Editing a minibinder against a heavy-metal-associated domain

A tyrosine stands out from a helix at the binding site on this target, a heavy-metal-associated domain-containing protein from Bacteroidota, with asparagines close by and glutamates and a leucine farther along. The binder is a three-helix minibinder of 74 residues. Every structure and outcome here is a prediction, and none rests on a binding measurement.

Target sequence: MKLKTLMLLPLLWLFTAAFTPPATETIVIKTTIYCDHCKICETCGELLINQLYNEKGIKNIELDEKAMTIKVVYSTKKTSADKIKQAIAALGYDADEVKAKPEAVAKLGGCCLKK

Starting binder: PSPQARAFARHTFKIIDLILNGEPELALRETEMHIESTAAAIEDPDLDDDEREEKEMILTASRIIALIIEEIIN

Co-folded model of the target and the binder:
């Protein structure tokens, strides 16, 4: 190993420090809020959002019912995108690739169920 | 108000809507789930003092709401 190659190892260690993730991140999650036959469709979304605020590290949640997306601002020190998706699935809704938990879907109100 | 406080206010209006549309048992179940999750969230040792105080106020309000719904059902 040449001396010049050995000097690259300290520079690589410095680059790892420069790539630390930010303290907060934003994710947009595709969900399916089933709202056929329900005159109060926004109720399902509001119940989901209210529960989700009790997950560790949540800073802000914005629901777009037309796009079926949930925008979540969260602390990367306290949670992660995967944990947020699992929490949404545990409440009975799809979260990108994570499918709603069947037992949670069974507890949803009639108009919030998948048809 | 904080984002969570706004979400709780909107949720409370939806709980009232459920009751008025003949779904008081669903309203109670949702309120009880929220009480449980809020009580669990308060136990987080990393929670800021301001966040803890807010969640404690929400928990107290939710418990009162649950009692009111129980009276409506009975």
């Amino acid at each position: 190993m040449k001396l010049k190659t050995l000097m690259l190892l300290p520079l690589l260690w410095l680059f790892t420090a420069a790539f630390t993730p930010p303290a907060t991140e934003t994710i947009v999650i595709k969900t399916t809020i089933y709202c056929d036959h329900c005159k109060i469709c926004e109720t399902c979304g509001e119940l989901l959002i209210n529960q989700l605020y009790n997950e560790k590290g949540i800073k802000n949640i914005e629901l777009d019912e037309k796009a079926m997306t949930i925008k979540v601002v969260y602390s990367t020190k306290k949670t992660s995108a995967d944990k947020i998706k699992q929490a949404i699935a545990a409440l009975g809704y799809d979260a990108d690739e994570v499918k709603a938990k069947p037992e949670a879907v069974a507890k949803l109100g009639g108009c919030c169920l998948k048809k | 108000p904080s984002p969570q406080a706004r979400a709780f206010a909107r949720h409370t209006f939806k709980i009232i809507d459920l009751i008025l549309n003949g779904e008081p048992e669903l309203a109670l179940r949702e309120t009880e789930m929220h009480i449980e999750s809020t009580a669990a969230a308060i136990e987080d040792p990393d929670l800021d003092d301001d966040e803890r105080e807010e969640k404690e106020m929400i928990l107290t309000a939710s418990r009162i709401i649950a009692l009111i719904i129980e009276e409506i059902i009975n």

Each design edits the best binder so far, called the incumbent, and is compared with it.

1. What does P3K do in the binder's first helix, where Pro3 rests against target Tyr53? The calculation strongly disfavors it. No reliable binding pose emerges, so the part played by the lost proline contact is unclear.

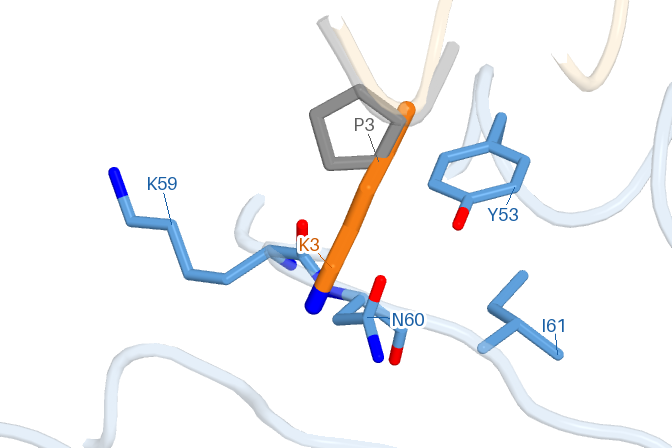
P3K overlaid on the incumbent's pose near target Tyr53, Lys59, Asn60 and Ile61, with the old side chain gray, the new one orange and target residues blue. Throughout, dashed lines are the polar contacts of just the one model drawn; the text counts only contacts that most of the models share.

2. How does R63E fare, given that Arg63, in the third helix, has no lasting contact with the target? It is predicted to destabilize the complex severely, leaving the pose uncertain. Contacts do not explain this, though the charge reversal could disturb the binder itself.

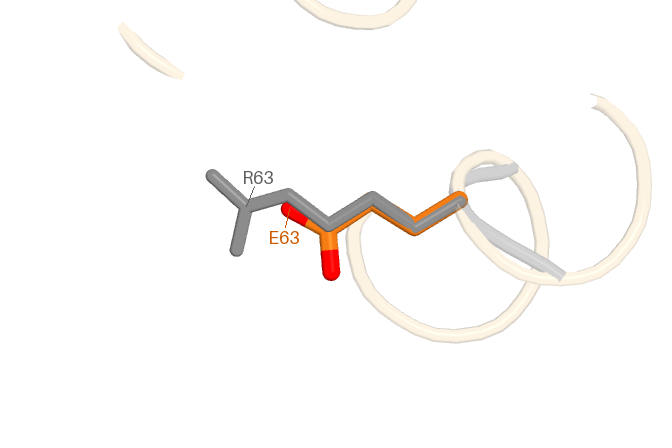
R63E overlaid on the incumbent's pose, with no target residue near enough to draw.

3. What follows from R29I with K55Q, when Arg29 in the second helix grazes target Lys107, Leu108 and Gly109, and Lys55 in the third hydrogen-bonds to the backbone of target Tyr53? The predicted effect is strongly negative, with no dependable pose. Two positive charges go at once, and neither edit can be singled out.

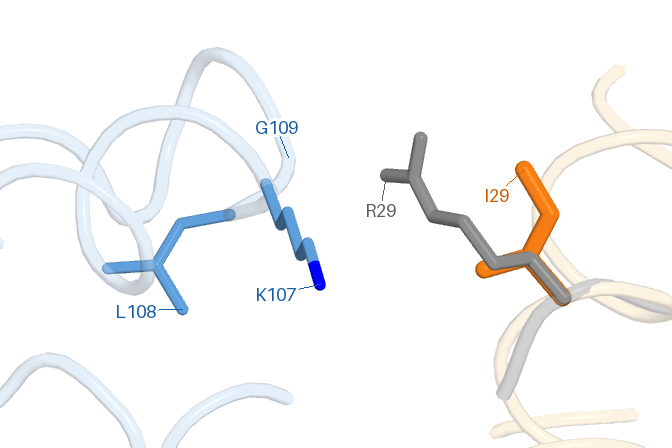
R29I overlaid on the incumbent's pose beside target Lys107, Leu108 and Gly109.

4. In the second helix, His34 lies against target Asn50 and hydrogen-bonds to it, so what does H34A do? The modelled interaction gets stronger, and this design becomes the incumbent. Ala34 only brushes target Leu47, Asn50 and Asn54. Some contacts elsewhere lapse, but binder His11 now meets target Glu46, binder Glu30 bonds to target Thr43, and binder Met33 reaches target Leu47. The rigid histidine ring may have kept the helices from settling.

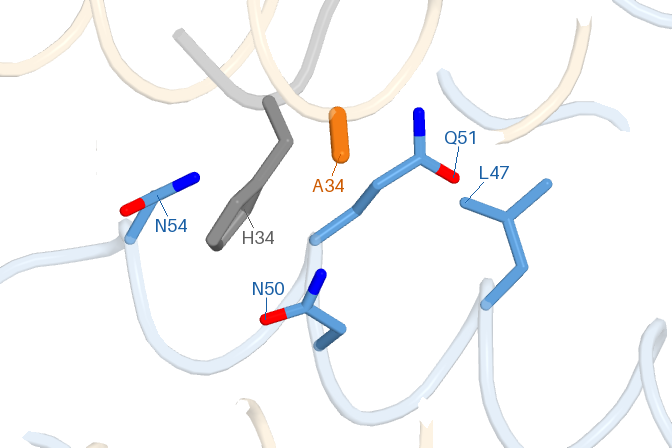
H34A with target Leu47, Asn50, Gln51 and Asn54.

5. What happens with R10Q, where Arg10 of the first helix lies along target Glu46 and forms a salt bridge with it? The edit is heavily disfavored by the calculation, and the binder finds no convincing pose. Neutral glutamine cannot supply the charge pairing, which probably helps anchor this helix.

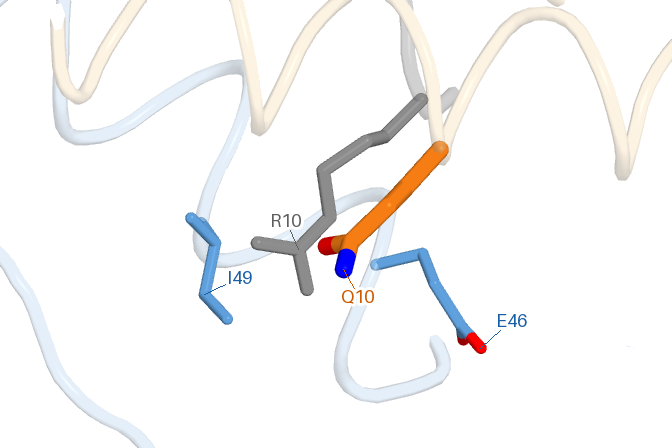
R10Q with target Glu46 and Ile49.

6. In the incumbent, Arg29 hydrogen-bonds to the backbone of target Lys107 and Leu108; how does R29Q compare? The modelled interaction gets weaker. Gln29 hardly reaches target Lys107, although binder Lys14 regains contact with target Glu42. Losing the backbone bonds may matter in this particular design, without implying that arginine is always needed.

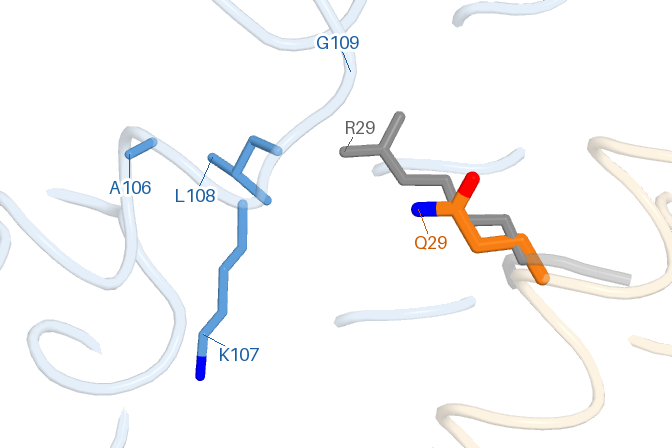
R29Q with target Ala106, Lys107, Leu108 and Gly109.

7. What of R29S with T38Y, which replace that same arginine and a second-helix threonine hydrogen-bonded to target Asn54? Together they are predicted to destabilize the complex greatly, and no trustworthy pose results. Serine is probably too short to reach the target backbone and tyrosine may crowd the asparagine, but the two effects cannot be separated.

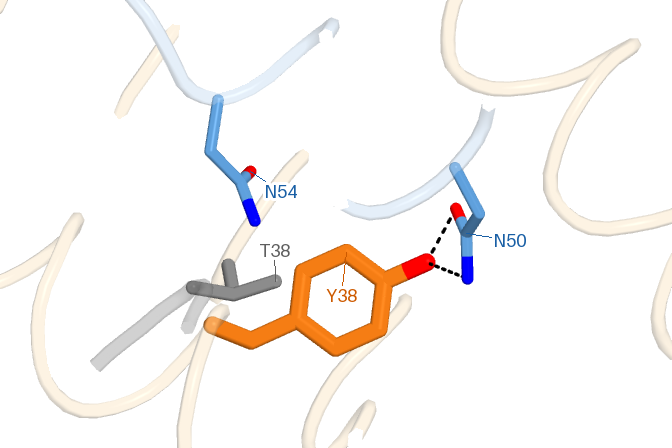
T38Y with target Asn50 and Asn54.

8. Glu36, in the second helix, forms a salt bridge with target Lys107; what does E36K bring? The predicted effect is sharply negative. Lys36 has no stable partner, and binder Lys55 slips off target Asn54, though binder Asp46 recovers a salt bridge to target Lys56. Turning an attractive pair into like charges is the likely cost.

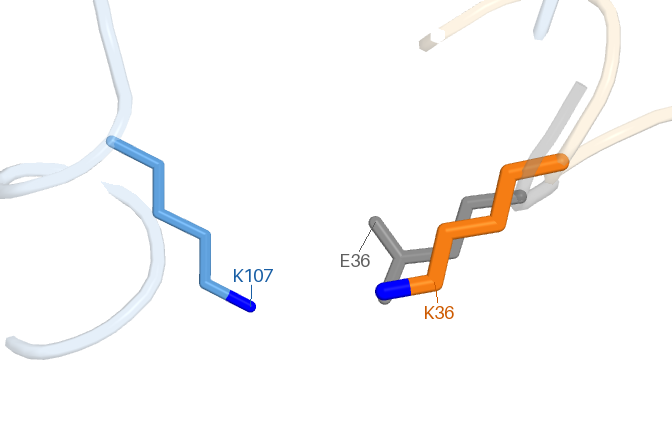
E36K with target Lys107.

9. How does A34Q fare, where Ala34 just skims target Leu47, Asn50 and Asn54? The calculation favors it, making it the incumbent. Gln34 sits against target Asn50 and hydrogen-bonds to it. That asparagine loses contact with binder His11 but bonds to the backbone of binder Ala7 and Phe8. A flexible polar side chain seems to engage it more comfortably than histidine did.

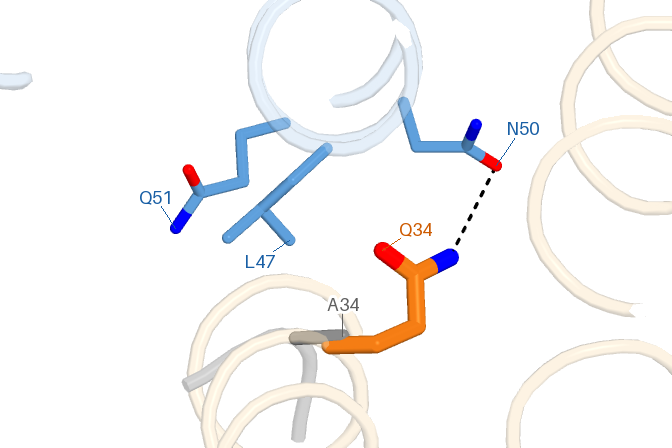
A34Q with target Leu47, Asn50 and Gln51.

10. What does P3K do with Gln34 in place and Pro3 still against target Tyr53? The predicted effect is essentially neutral, and the incumbent stays. Lys3 keeps the tyrosine contact and adds target Asn60, while binder Lys55 bonds to the tyrosine's backbone. The contrast with the first design suggests that a better-seated binder can absorb this edit.

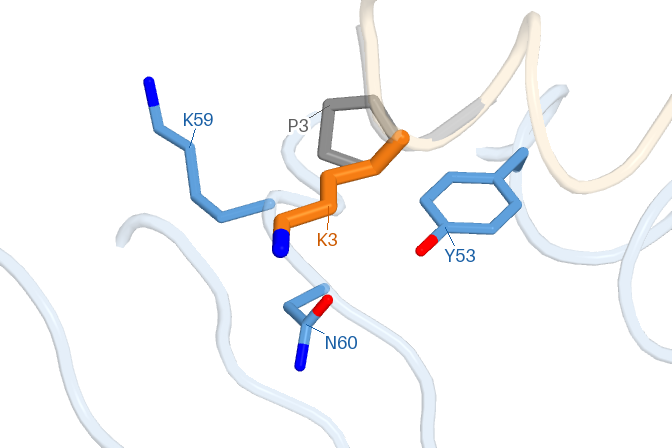
P3K with target Tyr53, Lys59 and Asn60.

11. What comes of Q4M with E30K, when Gln4 in the first helix touches target Tyr53 and hydrogen-bonds to target Asn54, and Glu30 in the second bonds to target Thr43? The pair is predicted to destabilize the complex. Met4 keeps the tyrosine contact but loses the hydrogen bond. Lys30 still bonds to target Thr43 and also lies against it and target Leu47. Either the missing bond or the reversed charge could be responsible.

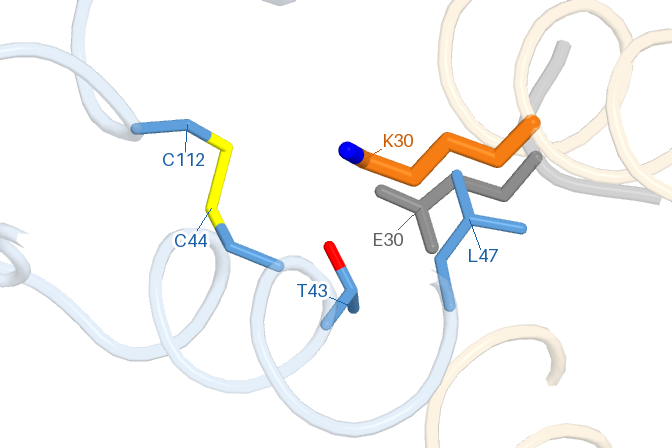
E30K with target Thr43, Cys44, Leu47 and Cys112.

12. Arg29 now hydrogen-bonds to the target backbone at Lys107 only, so what does R29M do? The modelled interaction is about as strong as before, and the edit is not kept. Met29 merely grazes that lysine. The bond appears dispensable here; the difference from R29Q could reflect either the new side chain or the changed incumbent.

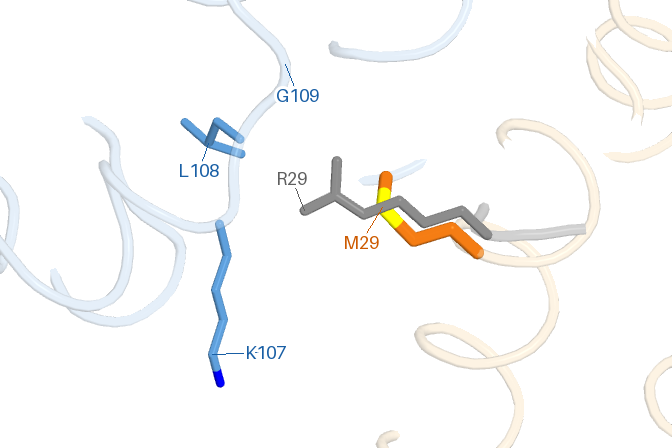
R29M with target Lys107, Leu108 and Gly109.

13. How does L26A fare in the second helix, where Leu26 has no consistent target partner? The calculation is indifferent, so the incumbent stands. Ala26 has no partner either, and there was probably little contact to lose.

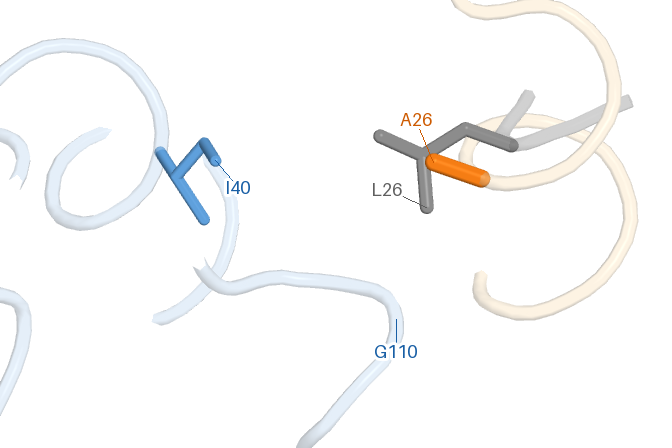
L26A with target Ile40 and Gly110.

14. What about S37Q with K55S, given that Ser37 in the second helix hydrogen-bonds to target Asn54 and Lys55 lightly touches target Tyr53 and Asn54? The predicted effect is strongly negative, and the pose is no longer well defined. Glutamine may be too large for the serine's place, but the lysine edit could also contribute.

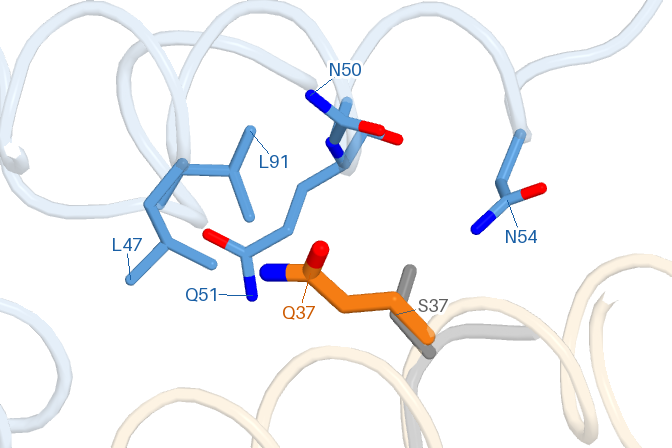
S37Q overlaid on the incumbent's pose among target Leu47, Asn50, Gln51, Asn54 and Leu91.

15. Ala7, in the first helix, nestles against target Tyr53 and bonds through its backbone to target Asn50; what does A7D do? The calculation disfavors it by a wide margin and yields no credible pose. A carboxylate is presumably costly to bury where a methyl group fitted beside the aromatic ring.

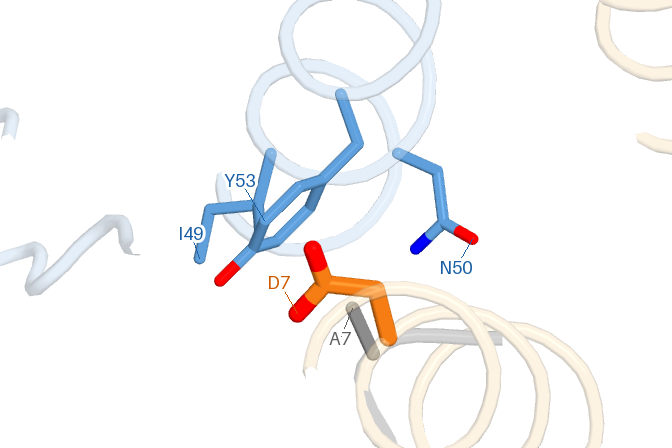
A7D overlaid on the incumbent's pose beside target Ile49, Asn50 and Tyr53.

16. What is the effect of K14Y, where Lys14 of the first helix forms a salt bridge with target Glu42 and touches target Thr43? The modelled interaction gets much weaker. Tyr14 lies against target Thr43 and Leu47, but the salt bridge disappears, as do the backbone bonds from binder Ala7 and Phe8 to target Asn50. The ring probably shifts the helix, at a cost that new contacts elsewhere do not repay.

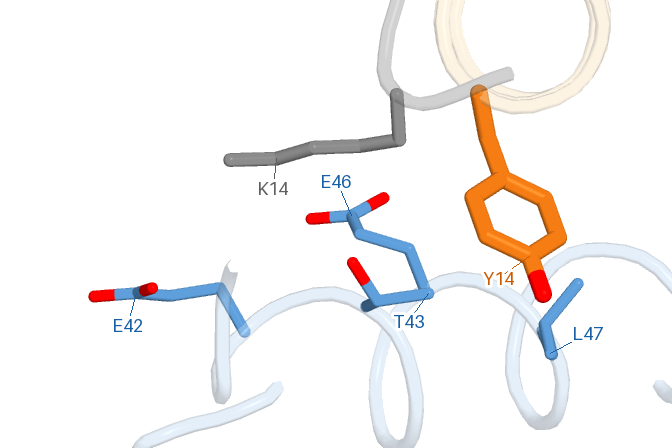
K14Y with target Glu42, Thr43, Glu46 and Leu47.

17. How do L26I and Q34R fare together, with Leu26 lacking a regular partner and Gln34 touching and hydrogen-bonding to target Asn50? They are predicted to stabilize the complex, and both pass into the new incumbent. Ile26 meets target Ile40, while Arg34 lies against target Asn50 without the hydrogen bond. Binder His11 returns to that asparagine, binder Ser37 contacts target Gln51, and binder Lys55 bonds to the backbone of target Tyr53. Closer packing may explain the gain, though neither edit can claim it alone.

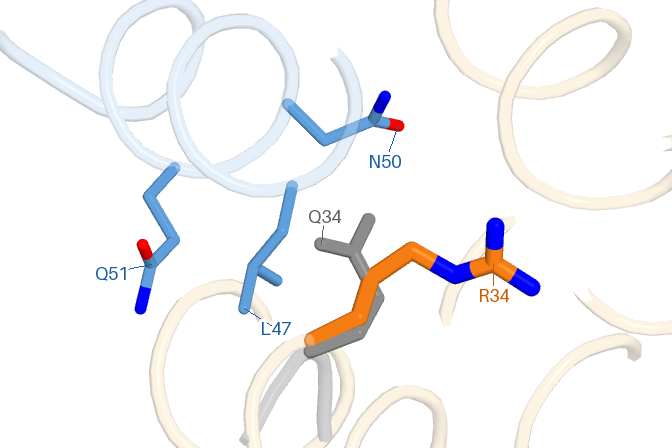
Q34R with target Leu47, Asn50 and Gln51.

18. What does Q4Y do, where Gln4 touches target Tyr53 and hydrogen-bonds to target Asn54? The predicted effect is negative. Tyr4 keeps both interactions, so the contacts offer no explanation.

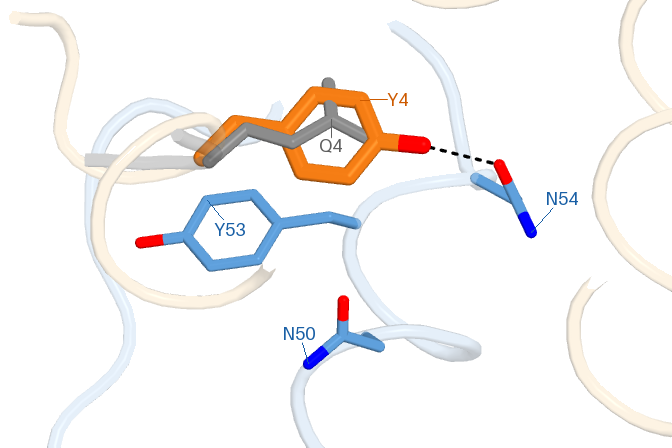
Q4Y with target Asn50, Tyr53 and Asn54.

19. How does N21S fare in the first helix, where Asn21 makes no persistent target contact? The modelled interaction is practically unchanged, and the incumbent remains. Ser21 brushes target Lys39, and binder Glu23 leaves target Ile40. This position seems peripheral.

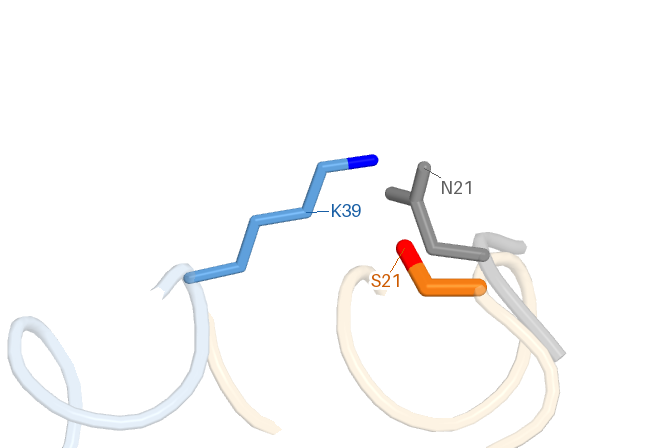
N21S with target Lys39.

The best binder overall is design 17, which carries L26I and H34R, the latter reached through alanine and glutamine. It has a confidently modelled interface and a far stronger predicted interaction than the starting binder.

Final binder: PSPQARAFARHTFKIIDLILNGEPEIALRETEMRIESTAAAIEDPDLDDDEREEKEMILTASRIIALIIEEIIN

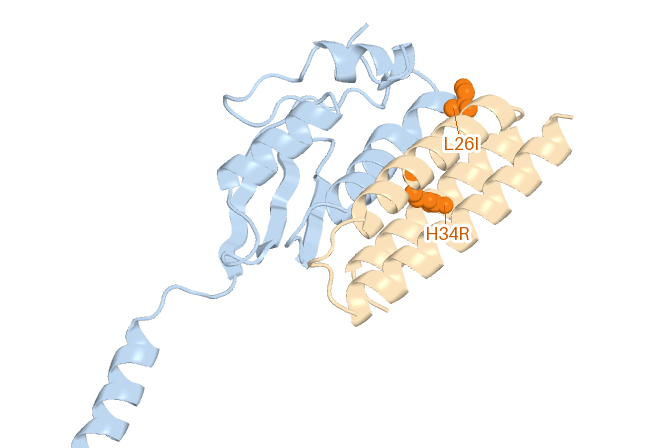
The whole final complex, with the target pale blue, the binder pale orange and side chains that differ from the start as orange spheres.

What does this target want from a binder? The predictions favor two helices laid along the target surface from Ile40 to Asn54. In the first helix, they favor small, nonpolar Ala7 against target Tyr53, Gln4 reaching target Asn54, and positive Arg10 and Lys14 facing the acidic stretch around target Glu42 and Glu46. Lys14 retains only its contact with target Thr43 in the final model, so its shape may matter as well as its charge.

In the second helix, the calculation prefers a flexible glutamine or arginine at position 34 against target Asn50, with arginine tested only alongside Ile26, which contacts target Ile40. Binder His11, Glu30 and Met33 cover target Leu47, and small, polar Ser37 and Thr38 bond to target Asn54, although none of these was edited alone.

The predictions argue against aspartate at binder position 7, tyrosine at 4 or 14, glutamine at 10, histidine at 34, and charge reversal at 36 or 63. Positions 21 and 26 tolerate smaller side chains, while tolerance at 3 and 29 varies with the design tested.